# A minibinder for a TraR/DksA family regulator

The target is a TraR/DksA family transcriptional regulator from Rhizobacter sp.

Target sequence: MSPLTAQQTRSLELLLIEREKQLDAEIASARDATRQRNDARLGDVTDRKEGADQDVTEEVAEAETGRDITELNAVQAARLRLGAGLYGRCLDCAEPIAYARLQAQPAASRCARCQTGHEEKLGQQR

Starting binder sequence: DEYLRLPDGAAARLSNDILTVVGEADSEEEAERAVRELSRALAREIRRYGIRMVAMIFDLRDGRLVVYPFRVVDGRLVLVEVIRQRLQ

Structure prediction before any mutation:
């Protein structure tokens, strides 16, 4: 049995769908920008001095895209949990995740307690 | 929401570009075999219906639920993260 009302579940599903659309668009835009830089390099055989500046720009763009892809994966995983009837329960302890927590982080897969334990197990700071 | 009959006889539900397949397996190893077979069987349907995500869900004999969530990238299934949950 889902720990959320049908209305709560629908509201959270809409947030996930909207966030997914935003991330899809941002990732697609980043990929187009990379293609444009690559096409410009292939078409301009004379300019190799700018490689270092482009490497820094590419490193920042790759880091930003990497974070977007990580979030997209989490959002899609949450949508998959909705389809499987598992959304709203902590994957570690099976207890309900607080609705307020899901409103703030619709892709959350763990309750706050288990999320803290998971992060301590990984040996990292919040 | 739409219910689909898959080529191998499995039943599936399509909703909001997510395909959900539910089955039973004696063990996680059997579920993994079924996942590979379903992945091959679904390739055409994924492209035909524009499916963006697939969840393959198995009730295991030991009382666990195992979910294999996939994203569709370039017509291929890419596993996101296996979910294992005890139902009791």

All structures here are computed models, and every effect on binding is a prediction drawn from them rather than a measurement.

## The binder's sheet and the target's helix

The first mutant carries Met53Leu, in the binder's fourth strand. The starting design cannot be placed reliably on the target, so Met53 has no known partners. Following Met53Leu, this binder is predicted to bind the target far more tightly. Leu53 rests against Gln76, Arg79 and Leu80, which lie together on one target helix. Leucine is branched and less flexible than methionine, and it probably makes a better fit to the surface formed by Leu80 and the hydrocarbon stems of its polar neighbours. This mutant becomes the parent sequence, the best design so far and the basis for further substitutions.

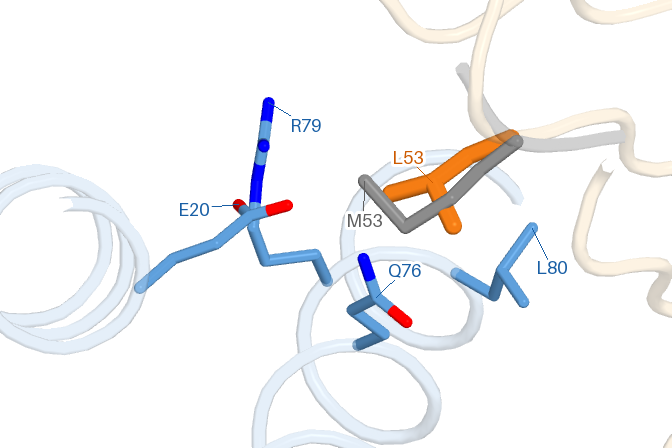
Met53Leu is shown with target Glu20, Gln76, Arg79 and Leu80, with the old side chain in gray, the new one in orange and target residues in blue. Throughout, dashed lines are the polar contacts of just the one model drawn; the text counts only contacts that most of the models share.

The next mutant is Ile18Val + Thr20Ser + Pro69Ala + Ile83Met. In the parent sequence, Ile18 leans on target Arg79, Thr20 grazes target Gly83, Pro69 meets target Leu80, and Ile83 lies against target Arg81 and Leu86. With these substitutions, the binder is expected to bind about as tightly as before. Val18, Ala69 and Met83 keep the same partners, and Ser20 forms a hydrogen bond to the Gly83 backbone. Binder Arg71 and Gln85 also gain contacts, while binder Asn16 loses those with target Glu13, Ile17 and Arg79. Gains and losses may cancel, and the set is not kept.

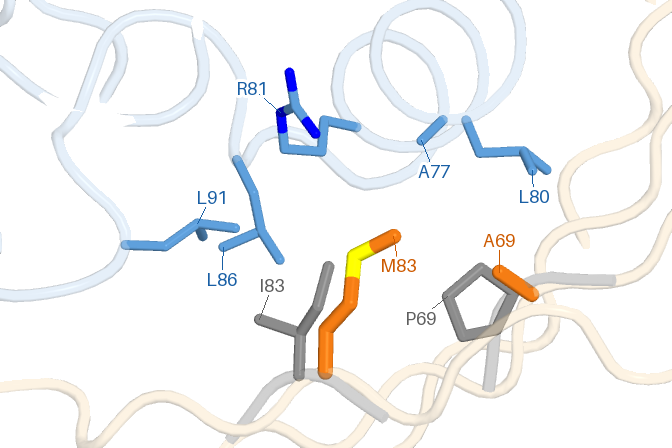
Ile83Met and Pro69Ala are shown with target Ala77, Leu80, Arg81, Leu86 and Leu91.

Ile18Glu replaces the third-strand isoleucine that leans on target Arg79. The short version for Ile18Glu: likely worse binding. Glu18 only skims target Arg79, Leu80 and Gly83, and forms no salt bridge with the arginine. Binder Asn16 again loses its contacts, and binder Asp17 comes near the like charge of target Glu20. A plausible reading is that this position benefits from nonpolar contact with Arg79, which a carboxylate supplies poorly. Ile18 stays.

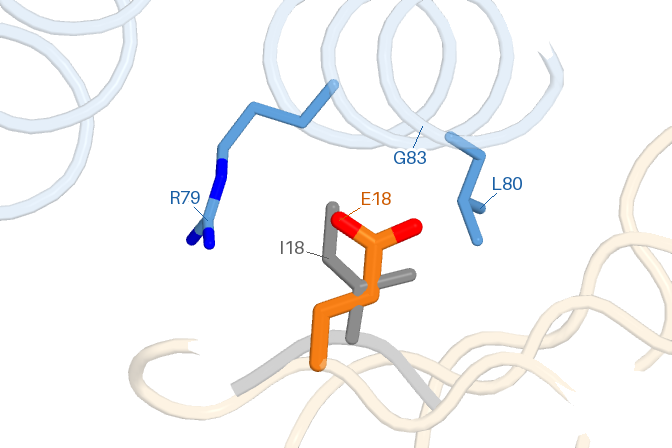
Ile18Glu is shown with target Arg79, Leu80 and Gly83.

## The fifth strand and its surroundings

Arg71Asn alters a residue in the binder's fifth strand that lies along target Asn73 and Gln76. With Arg71Asn, the predicted hold of the binder on the target loosens greatly. Asn71 hardly reaches either residue. Asparagine has good hydrogen-bonding groups, but they sit close to the backbone, and the side chain is probably too short to span the gap. Arg71 is retained.

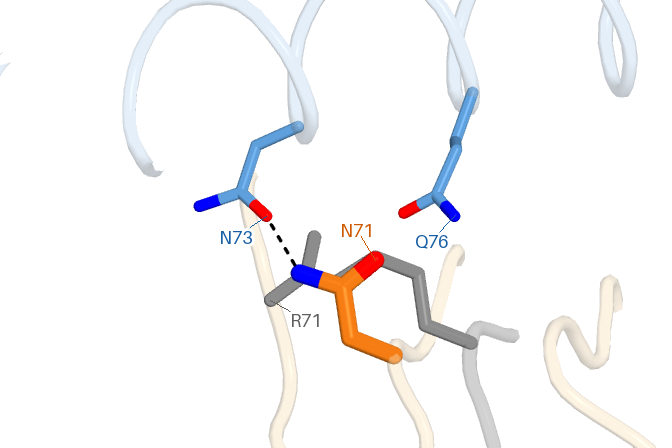
Arg71Asn is shown with target Asn73 and Gln76.

Asp17Asn removes the charge from a binder loop residue that just brushes target Arg79. Following Asp17Asn, this binder is predicted to bind the target about as tightly as the parent sequence. Asn17 has no lasting partner on the target. The aspartate's glancing contact apparently contributes little in this design, and the parent sequence is unchanged.

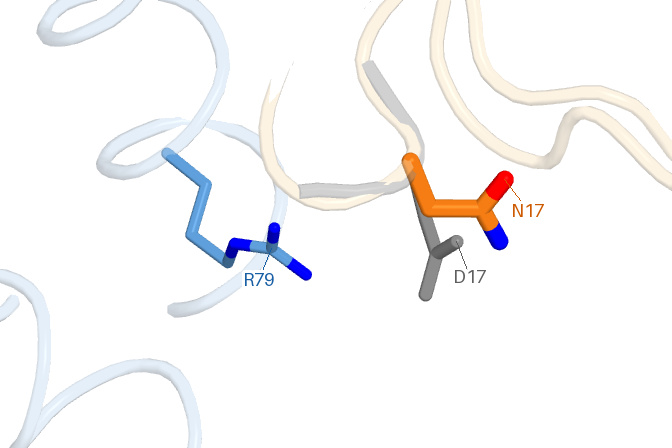
Asp17Asn is shown with target Arg79.

Phe70Glu puts an acid in place of a fifth-strand aromatic ring that makes only slight contact with target Leu80. With Phe70Glu, the binder is expected to bind much less tightly. The mutant no longer has a dependable position on the target. The loss of so slight a contact does not explain this. The ring may instead support the binder's own fold, a role that a charged side chain would fill badly. Phe70 remains.

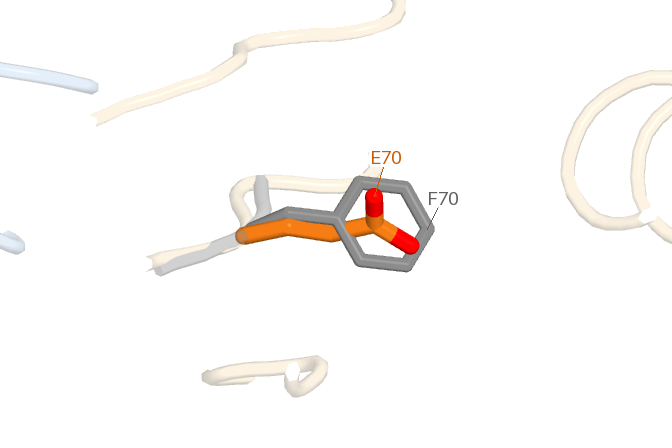
Phe70Glu is shown, with no target residue close enough to be drawn.

Ile18Gln + Ile57Gly + Pro69Tyr + Arg71Gln changes residues across the binder's sheet. Ile18 contacts target Arg79, Ile57 target Ala84, Pro69 target Leu80, and Arg71 target Asn73 and Gln76. The short version for this combination: likely far worse binding. Its placement on the target is uncertain, so no new contacts can be described. Glycine removes a nonpolar side chain and tends to destabilize strands, glutamine makes position 18 polar, and tyrosine may crowd position 69. No single substitution can be blamed, and none is carried forward.

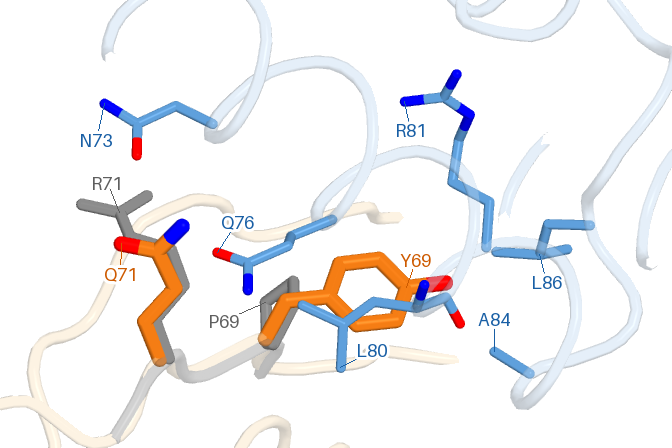
Pro69Tyr and Arg71Gln are shown with target Asn73, Gln76, Leu80, Arg81, Ala84 and Leu86, with the mutant laid onto the earlier design's pose.

Another mutant combines Ala55Lys + Phe70Tyr + Arg71Asn + Val80Thr. Binder Ala55 and Phe70 lightly touch target Leu80, binder Val80 lightly touches target Ala77 and Leu80, and Arg71 lies along target Asn73 and Gln76. With these substitutions, the predicted hold on the target loosens sharply. The binder adopts a different pose, in which Lys55 forms hydrogen bonds to target Asn73 and Gln76 while Tyr70, Asn71 and Thr80 make no persistent contact. Arg71Asn is very costly alone and could account for the result, although the others may contribute. The mutant is set aside.

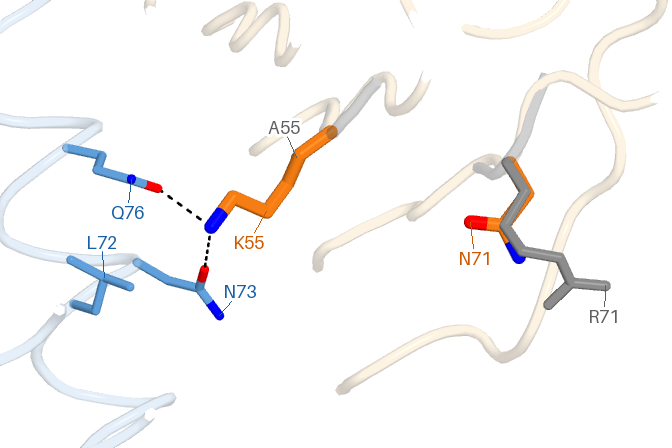
Ala55Lys and Arg71Asn are shown with target Leu72, Asn73 and Gln76, with the old binder laid onto the new pose.

## Across the sheet from the third strand to the sixth

Val22Arg changes a third-strand residue that has no regular contact with the target. Following Val22Arg, this binder is predicted to bind the target more tightly. Arg22 also stays clear of the target, but nearby binder Thr20 now settles against target Gly83. The effect seems indirect, perhaps a small adjustment of the strand or of the binder's charge, and the contacts leave the cause open. This mutant becomes the parent sequence.

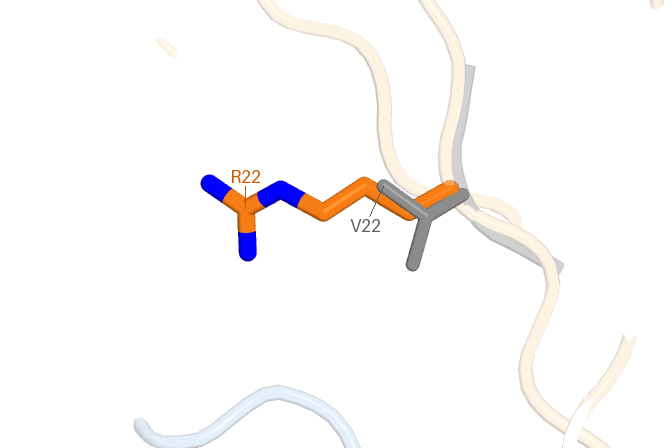
Val22Arg is shown, with no target residue near enough to appear.

Pro69Leu replaces the fifth-strand proline that sits against target Leu80. With Pro69Leu, the binder is expected to bind less tightly. Leu69 keeps that partner, but the surroundings shift. Binder Thr20 leaves target Gly83, binder Val67 moves from target Ala84 to Leu86, and binder Asp17 forms a salt bridge with target Arg79 while approaching the like-charged Glu20. With its present neighbours, the larger side chain may nudge the sheet into a poorer fit. The parent sequence keeps Pro69.

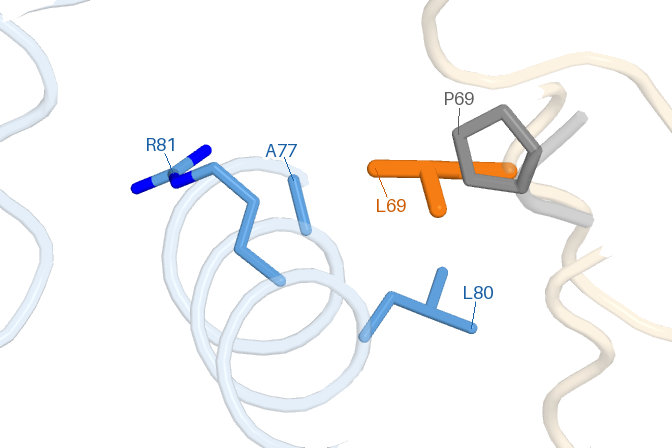
Pro69Leu is shown with target Ala77, Leu80 and Arg81.

Arg71Lys exchanges one long, basic side chain for another, at a position where the arginine now rests on target Gln76. The short version for Arg71Lys: likely no real change. Lys71 forms a hydrogen bond to target Asn73. Unlike asparagine, lysine appears long enough to reach this polar patch, and its new contact may make up for the old one. The substitution is not adopted on its own.

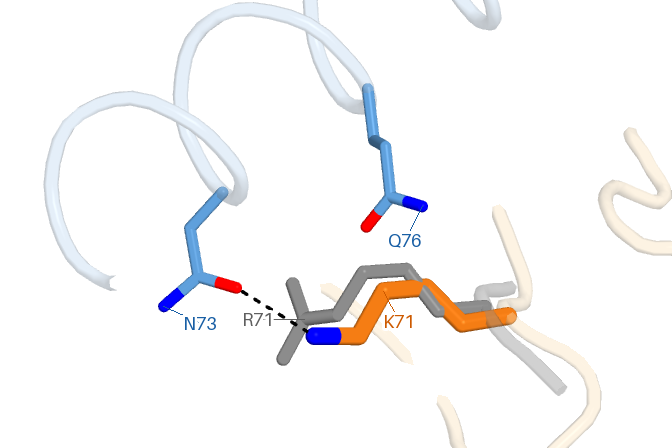
Arg71Lys is shown with target Asn73 and Gln76.

The next mutant is Ile18Met + Pro69Leu + Arg71Lys + Val80Leu. Beforehand, Ile18 contacts target Arg79, Pro69 target Leu80 and Arg71 target Gln76, while binder Val80, in the sixth strand, only grazes target Ala77 and Leu80. With this combination, the predicted hold of the binder on the target tightens. Met18 reaches both Arg79 and Leu80 of the target, Leu69 stays on target Leu80, and Lys71 bonds to target Asn73. Binder Leu80 fits against target Asn73, Gln76 and Ala77. Elsewhere, binder Arg13 gains a hydrogen bond to the target Gly83 backbone, binder Asp17 pairs with Arg79 while nearing Glu20, and binder Asn16 loses its contacts.

Taken singly, Pro69Leu is unfavorable and Arg71Lys neutral. The gain may therefore come from the wider coverage of the helix by binder Met18 and Leu80, or from the way the substitutions fit together, but no mutant separates these possibilities. All four enter the parent sequence.

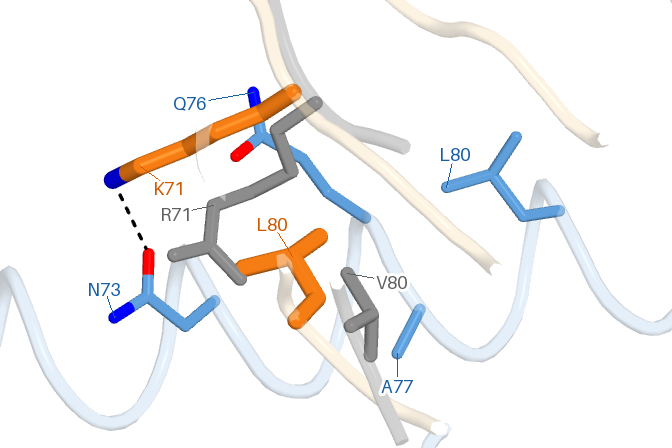
Val80Leu and Arg71Lys are shown with target Asn73, Gln76, Ala77 and Leu80.

## The second and fifth strands and the binder's helix

Phe70Tyr adds a hydroxyl to the binder ring that lies at the fringe of target Leu80. Following Phe70Tyr, this binder is predicted to bind the target about as tightly as the parent sequence. Tyr70 makes the same faint contact. Set beside Phe70Glu, this suggests that the position needs a bulky, largely nonpolar group and can accommodate a hydroxyl. Phe70 is kept.

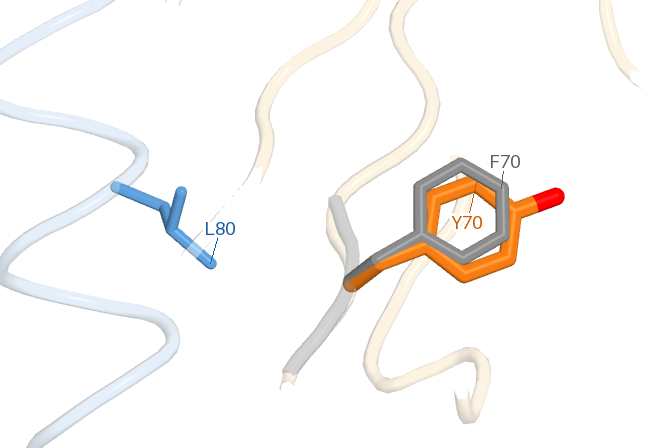
Phe70Tyr is shown with target Leu80.

Leu14Val shortens a residue in the binder's second strand that does not engage the target. With Leu14Val, the binder is expected to bind about as tightly as before. Val14 likewise has no consistent partner. Valine is nonpolar and well suited to strands, so it probably disturbs little. The substitution is not carried forward.

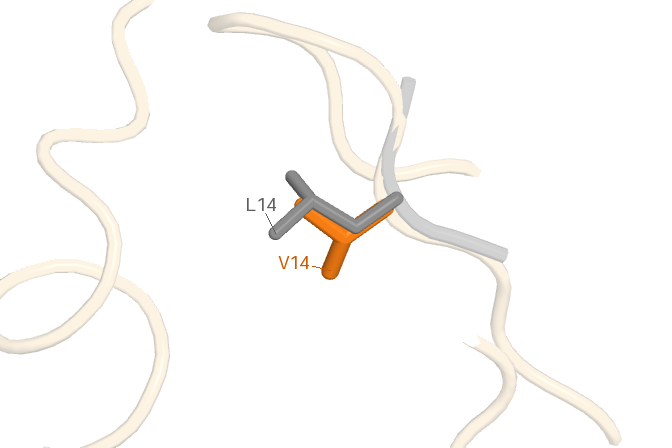
Leu14Val is shown, with no target residue within drawing range.

Lys71Gln removes the charge from the binder side chain that bonds to target Asn73. The short version for Lys71Gln: likely little change. Gln71 forms hydrogen bonds to both Asn73 and Gln76, and binder Arg52 gains contact with target Glu20. A positive charge thus seems dispensable here. Glutamine is one methylene longer than asparagine, which supports the idea that reach matters, and its tolerance here points toward the other substitutions in the earlier mutant containing Arg71Gln. Lys71 stays.

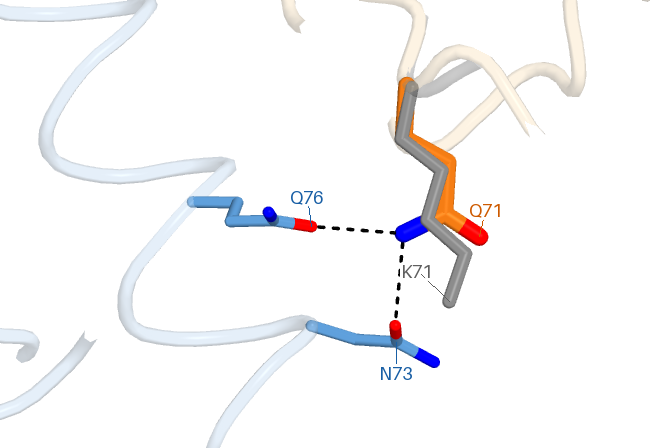
Lys71Gln is shown with target Asn73 and Gln76.

Arg44Glu reverses a charge on the binder's helix, where the arginine has no stable contact with the target. With Arg44Glu, the predicted hold on the target is essentially unchanged. Glu44 makes no such contact either, and the position is probably too remote for its charge to matter. The parent sequence retains Arg44.

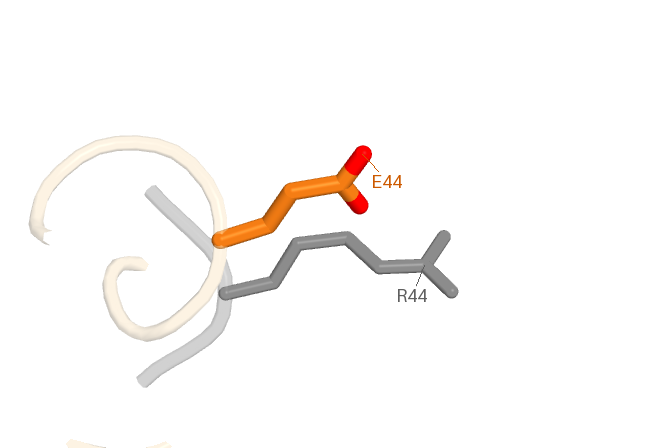
Arg44Glu is shown, with no target residue close enough to be drawn.

## The sixth strand beside target Arg81

Glu81Gln neutralizes the binder glutamate that forms a salt bridge with target Arg81. Following Glu81Gln, this binder is predicted to bind the target about as tightly as the parent sequence. Gln81 makes a hydrogen bond to the same arginine. Salt bridges near solvent often add little, because both charges must give up water to pair, which may be why an amide serves equally well. Glu81 remains.

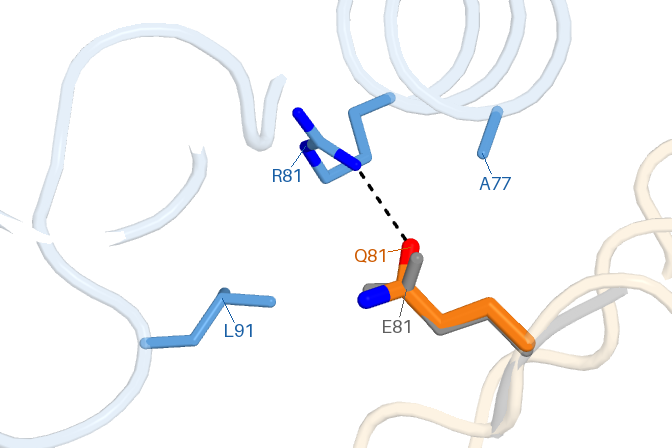
Glu81Gln is shown with target Ala77, Arg81 and Leu91.

Ile83Phe enlarges the binder residue nestled among target Arg81, Leu86 and Leu91. With Ile83Phe, the binder is expected to bind with much the same strength. Phe83 keeps these partners. Binder Leu65 and Leu69 gain contacts with target Leu86 and Ala77 respectively, while binder Arg52 approaches the like charge of target Arg79. The patch appears to accept nonpolar side chains of several shapes without rewarding extra bulk. Ile83 is retained.

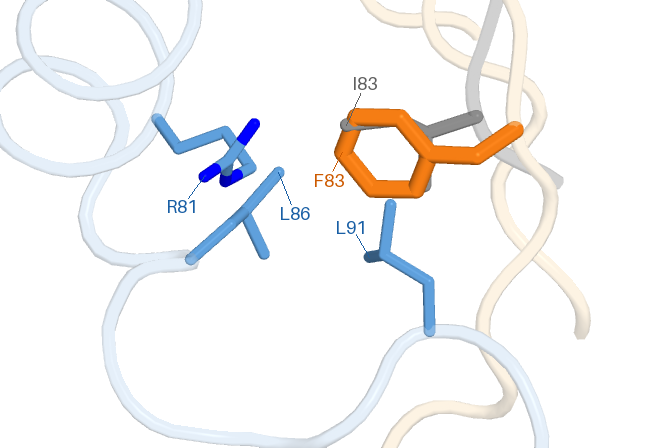
Ile83Phe is shown with target Arg81, Leu86 and Leu91.

## The interface as a whole

The best design carries Ile18Met + Val22Arg + Met53Leu + Pro69Leu + Arg71Lys + Val80Leu. It is predicted to bind far more tightly than the starting design, and its interface is modeled with confidence.

Final binder sequence: DEYLRLPDGAAARLSNDMLTVRGEADSEEEAERAVRELSRALAREIRRYGIRLVAMIFDLRDGRLVVYLFKVVDGRLVLLEVIRQRLQ

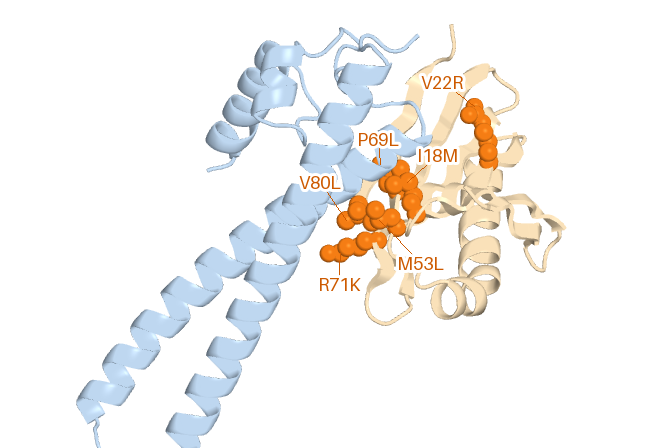
The final complex is shown with the target in pale blue, the binder in pale orange and the side chains that differ from the start as orange spheres.

The predictions favor a sheet that lays nonpolar side chains along the target helix from Asn73 to Ala84. Leucine at binder position 53, against target Gln76, Arg79 and Leu80, gives the largest gain from a single substitution. Binder Met18, Leu69 and Leu80 extend this surface, although they are supported only as part of a combination. Binder Ile57 covers target Ala84, Val67 meets target Leu86, and a sizeable nonpolar residue at position 83 suits target Arg81, Leu86 and Leu91.

Around this core, the models favor a long polar side chain at binder position 71, whether arginine, lysine or glutamine, to reach target Asn73 or Gln76. Glutamate or glutamine at position 81 serves target Arg81. Binder Arg52 pairs with target Glu20 and Asp24, Asp17 with target Arg79, and Arg13 with the target Gly83 backbone, though the value of these links in the final design is untested. Arginine at position 22 and an aromatic ring at position 70 are also favored, despite little or no direct contact.

The predictions argue against glutamate at binder positions 18 and 70, the short asparagine at 71, and leucine at 69 without accompanying changes. They also caution against altering several contact residues at once to polar side chains or glycine, since the mutants that do so lose the modeled pose.